# Designing a minibinder against a bacterial zinc-binding protein

The target was a bacterial zinc-binding protein.

Target sequence: MANTTPLVYSCSGCSDIAQITNHVAIALDRTGDAEMSCITGVGGNVPGLVKVAKSGRPLIVLDGCPMACCKSCLQERDLEPDVYVRFDELGFKKNKGKDFIPEEADRAVEIVKDIIAKSNLDVS

Starting binder sequence: SQPAEYAMRFLIEALEYIEKKQPRKARTKLALAEYNVELIEDPKERRMFEEMIKIVEKKLEALEAN

All structures and outcomes here were computed, and none was measured in an experiment.

## The second helix, at positions 36, 24 and 27

Asn36Arg made the binder bind the target better, according to the prediction. In the binder's second helix, Asn36 had donated a hydrogen bond to the backbone of target Glu89. Arginine bonded to the backbone of target Leu90 instead and also lay against that residue. Its long side chain probably helped by supplying a donor and a packing surface together. This variant became the current lead.

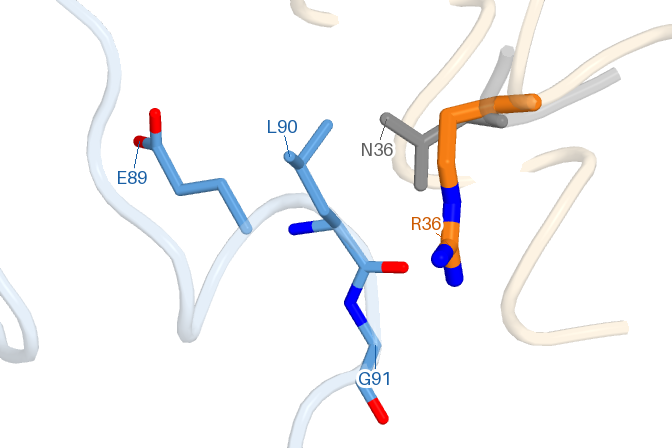
Asn36Arg beside target Glu89, Leu90 and Gly91, with the old side chain in gray, the new one in orange and target residues in blue. The close-ups each come from a single predicted structure, whose polar contacts are dashed; a bond that most other predictions lack is treated as absent in the text.

Arg24Glu yielded a binder predicted to grip less firmly than the current lead. Arg24, early in the same helix, had touched target Asp82 and Leu121 and formed a salt bridge with Asp82. Glutamate only grazed target Ser119 and Asn120, and binder Arg36 lost its bond to Leu90. A negative charge near Asp82, together with the lost Leu121 packing, may explain the decline.

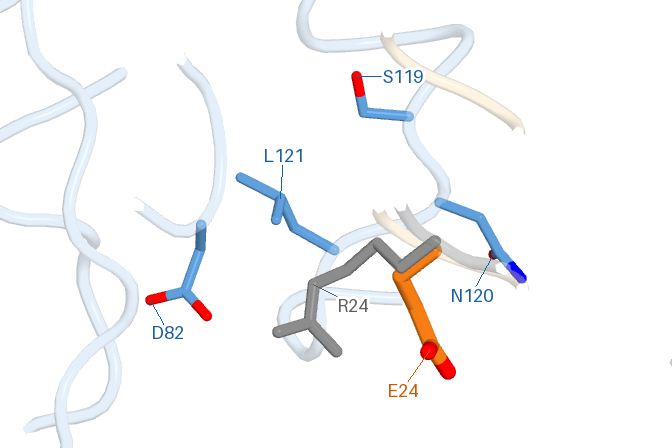
Arg24Glu with target Asp82, Ser119, Asn120 and Leu121.

One would expect the Arg27Met variant to bind more weakly than the current lead. Binder Arg27 had rested against target Ser119, and methionine kept that contact while adding Asn120. The contacts did not explain the loss, and the arginine stayed.

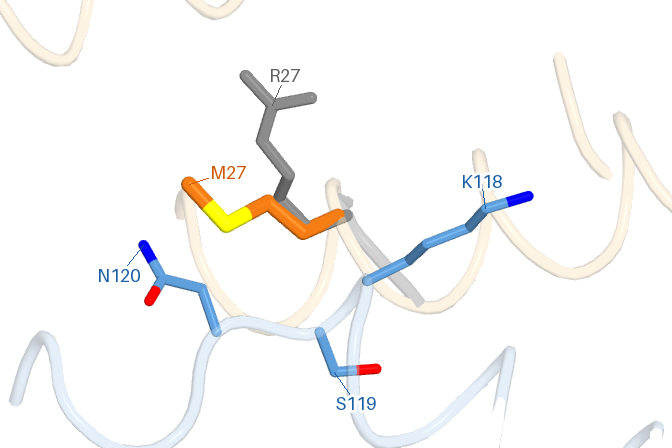
Arg27Met with target Lys118, Ser119 and Asn120.

## Around target Glu89 and Ile115

Tyr6Lys made predicted binding far worse. Tyr6, in the binder's first helix, had packed against target Glu89, whereas the lysine variant could not be placed on the target with confidence. A positive charge might seem a natural partner for glutamate, but the result suggested that the broad face of the ring mattered more.

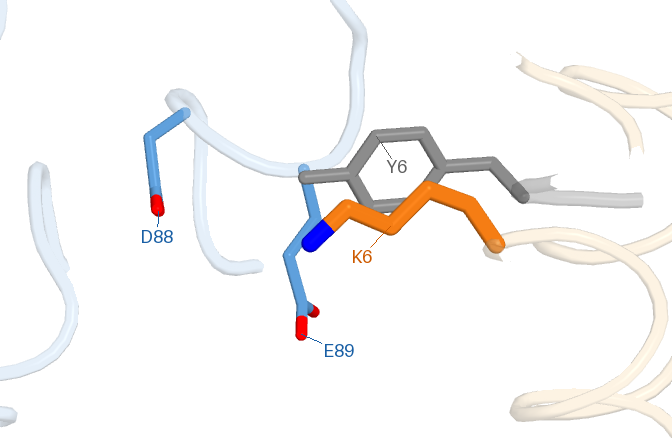
Tyr6Lys with target Asp88 and Glu89.

Tyr6Gly gave a binder whose computed grip was far looser than the current lead's. Again, no reliable bound arrangement emerged. Glycine left no side chain to cover target Glu89, and its flexibility tends to destabilize helices, so either effect could have contributed.

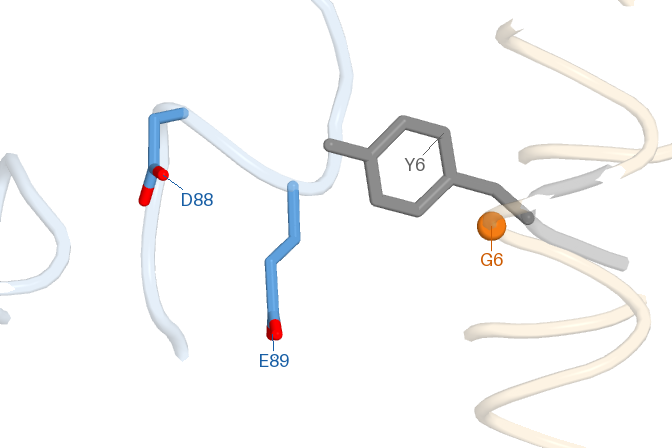
Tyr6Gly with target Asp88 and Glu89.

The Leu32Tyr variant was expected to bind much more weakly than the current lead. Leu32, midway along the binder's second helix, had packed against target Ile115. With tyrosine, the position of the binder became uncertain, leaving no contacts to interpret. A rigid ring with a polar tip may have been a poor fit for this hydrophobic spot.

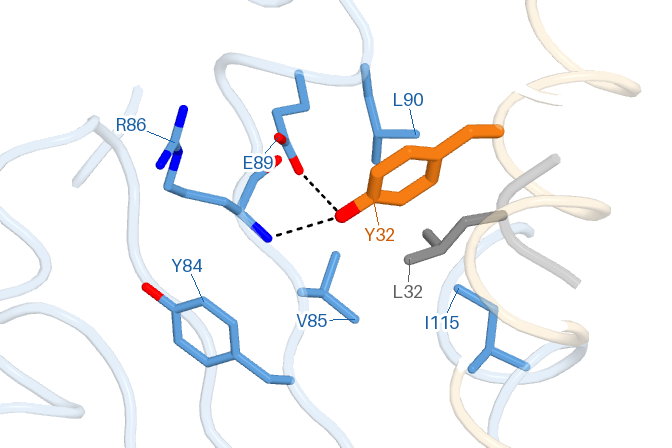
Leu32Tyr with target Val85, Leu90, Ile115 and their neighbours.

## The edge near target Leu121

Arg24Val improved predicted binding. Valine gave up the arginine's salt bridge to target Asp82 but kept the packing against target Leu121, and binder Glu64 gained a contact with target Val123. The salt bridge was evidently dispensable. Taken with the glutamate result, this suggested that a compact hydrophobic group beside Leu121 suited the position better than either charged residue. The variant, carrying Arg36 and Val24, became the current lead.

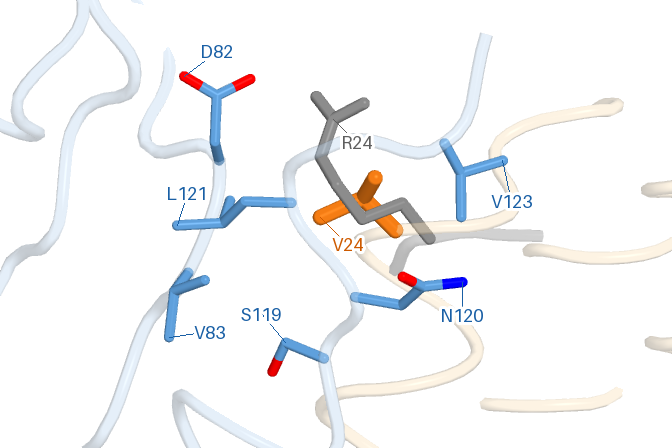
Arg24Val with target Asp82, Leu121, Val123 and nearby residues.

## Target Glu89 and the hydrophobic patch beside it

Tyr6Asp produced a binder modelled to hold the target far less firmly than the current lead. The short aspartate scarcely reached target Glu89, where tyrosine had packed, and it brought a negative charge toward an acidic residue. A close approach of like charges, between binder Arg9 and target Arg86, disappeared, but any relief apparently fell well short of making up for the ring.

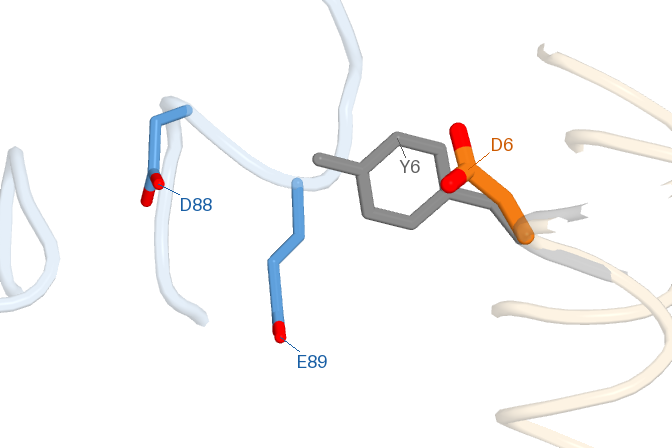
Tyr6Asp with target Asp88 and Glu89.

One would expect the Tyr35Phe variant to bind about as tightly as the current lead. Tyr35, in the binder's second helix, had packed against target Leu90 and Ile111 and hydrogen-bonded to target Arg107. Phenylalanine kept both hydrophobic contacts and lost the bond, suggesting that the ring did most of the work. Exposed hydrogen bonds often add little because water can replace them. Tyrosine was retained.

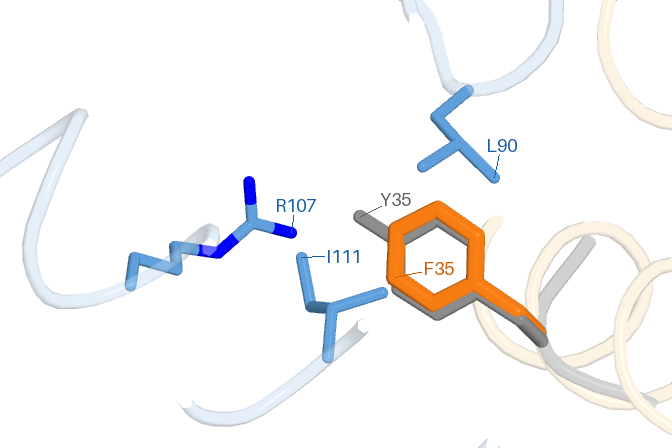
Tyr35Phe with target Leu90, Arg107 and Ile111.

Leu32Met made the binder bind better in the prediction. In the current lead, Leu32 had touched target Leu90 and Ile115. Methionine kept both and also reached Val85, on a target strand. Its unbranched, flexible side chain could plausibly follow a surface that tyrosine's ring could not. The gain came even though binder Glu13 now sat close to the like-charged target Glu89. This variant became the current lead, adding Met32 to Arg36 and Val24.

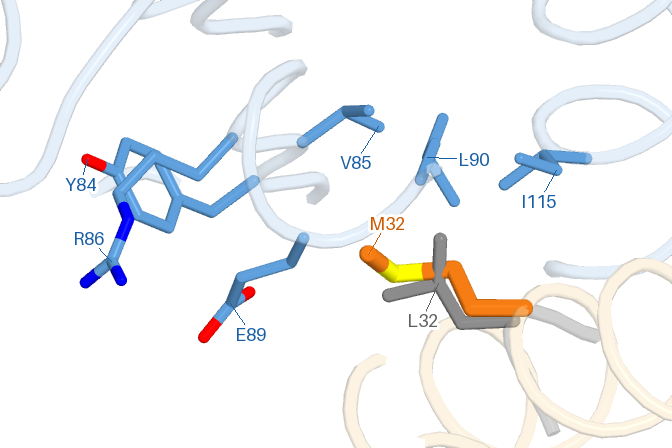
Leu32Met with target Val85, Leu90, Ile115 and their neighbours.

Ala31Gly yielded a binder with a far weaker predicted grip than the current lead. Binder Ala31 had nestled against Ile115 and Lys118 on a target helix, while glycine only brushed Ile111 and Ile115.

The neighbouring contacts shifted too. Binder Met32 lost Ile115, and binder Thr28 exchanged its hydrogen bond to target Ser119 for packing against Ile115. Binder Val24 met Ser119, binder Arg27 came near the like-charged Lys118, and Glu13 moved away from Glu89. The single methyl group of alanine probably both steadied the binder's helix and set how it sat on the target.

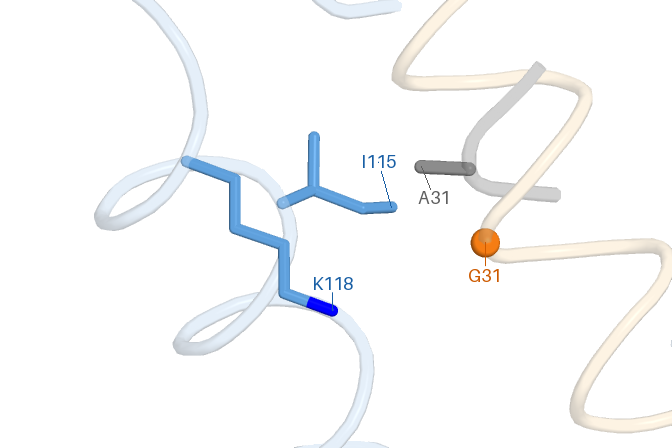
Ala31Gly with target Ile115 and Lys118.

The Arg36Ala variant was expected to bind more weakly than the current lead. At this stage, binder Arg36 bonded to the backbone of target Glu89 and packed against Leu90. Alanine could do neither and made only glancing contact with Glu89.

Elsewhere, binder Tyr35 gained a hydrogen bond to target Asp114 and packing against Asp114 and Ile115, while the Glu13–Glu89 approach vanished. However, binder Thr28 lost its bond to Ser119, and Met32 lost Ile115. With alanine and asparagine both faring worse than arginine, the long side chain appeared to help anchor this end of the helix.

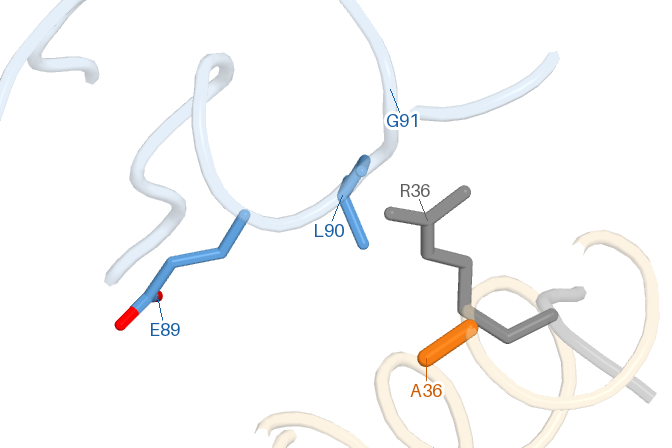
Arg36Ala with target Glu89, Leu90 and Gly91.

Tyr6Phe left predicted binding about the same. Phenylalanine lay against target Glu89 just as tyrosine had. Set beside the lysine, glycine and aspartate variants, this pointed to the aromatic ring as the useful feature, with the hydroxyl optional. The current lead kept Tyr6.

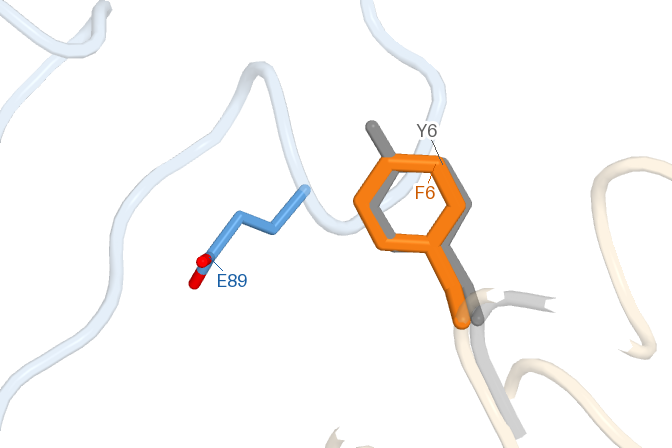
Tyr6Phe with target Glu89.

## The polar rim: target Lys118, Glu89 and Pro81

Glu34Gln gave a binder computed to grip about as firmly as the current lead. Glu34, in the binder's second helix, had formed a salt bridge with target Lys118, and glutamine replaced it with a hydrogen bond to the same residue. A neutral polar partner seemed sufficient here, and the change was not carried forward.

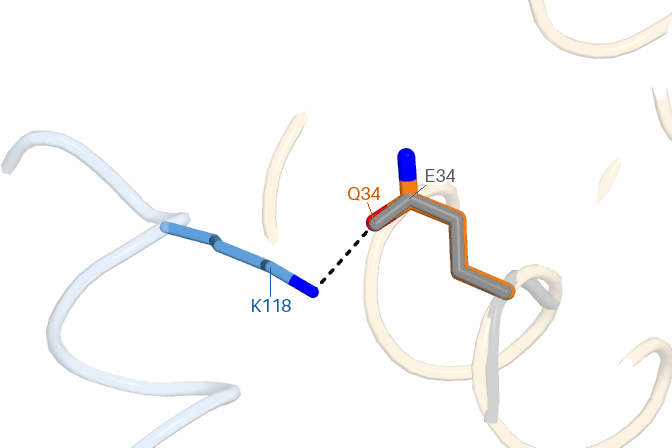
Glu34Gln with target Lys118.

One would expect the Tyr6Pro variant to bind more weakly than the current lead. Proline made little contact with target Glu89, and binder Arg36 lost its hydrogen bond to that residue's backbone. The result again fitted a need for an aromatic ring, although the contacts did not show why proline cost less than lysine, glycine or aspartate.

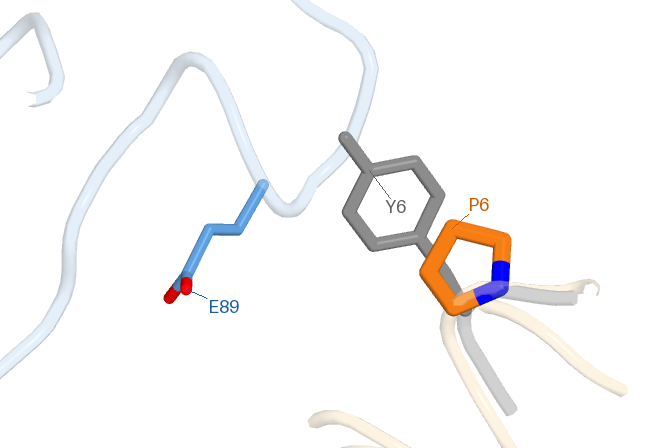
Tyr6Pro with target Glu89.

Lys25Trp made predicted binding worse. In the current lead, binder Lys25 had only skimmed Pro81 and Asp82 in a target loop. Tryptophan hydrogen-bonded to the backbone of Pro81 and packed against Pro81 and target Tyr84, while binder Lys29 gained a salt bridge with target Glu89. Yet binder Met32 lost its contact with Val85. The bulky ring may have gained contacts at the rim by disturbing the fit at the centre, and the change was dropped.

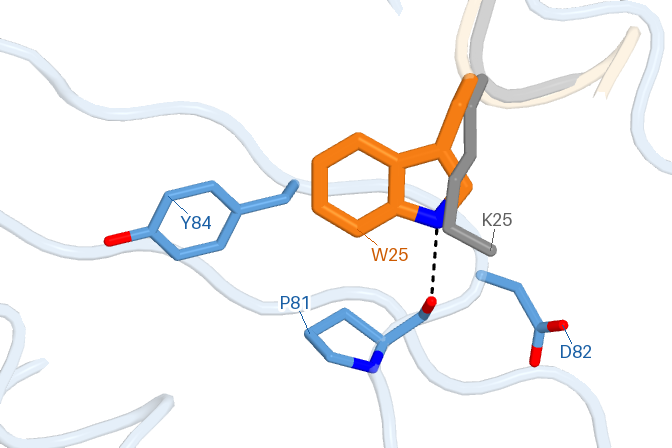
Lys25Trp with target Pro81, Asp82 and Tyr84.

## The resulting binder

The best design combined Asn36Arg, Arg24Val and Leu32Met. It was predicted to bind far better than the starting binder, and its interface was modelled with confidence.

Final binder sequence: SQPAEYAMRFLIEALEYIEKKQPVKARTKLAMAEYRVELIEDPKERRMFEEMIKIVEKKLEALEAN

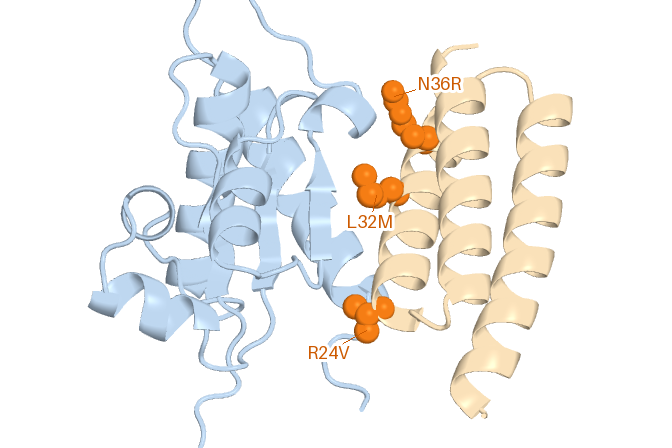
The whole final complex, with the target in pale blue, the binder in pale orange and the side chains that differ from the start as orange spheres.

## What this target wants from a binder

The predictions favored a helix seated on the hydrophobic patch formed by target Val85, Leu90, Ile111 and Ile115. On the binder, that meant a flexible methionine at 32, alanine at 31 against Ile115 and Lys118, and an aromatic ring at 35, where tyrosine and phenylalanine performed alike.

Around target Glu89, they favored a second aromatic ring at binder position 6 and an arginine at 36 that reached the target backbone and packed against Leu90. At the edge near Leu121, valine was preferred at binder position 24, while either glutamate or glutamine at 34 could partner Lys118. Binder Phe10 against Glu89 and Thr28 bonded to Ser119 also belonged to the final interface, though neither was varied.

The predictions disfavored the non-aromatic residues tried at 6, glycine at 31 and tyrosine at 32, along with glutamate at 24, tryptophan at 25, methionine at 27 and alanine at 36. Overall, they rewarded close packing over the central patch more consistently than extra polar contacts around it.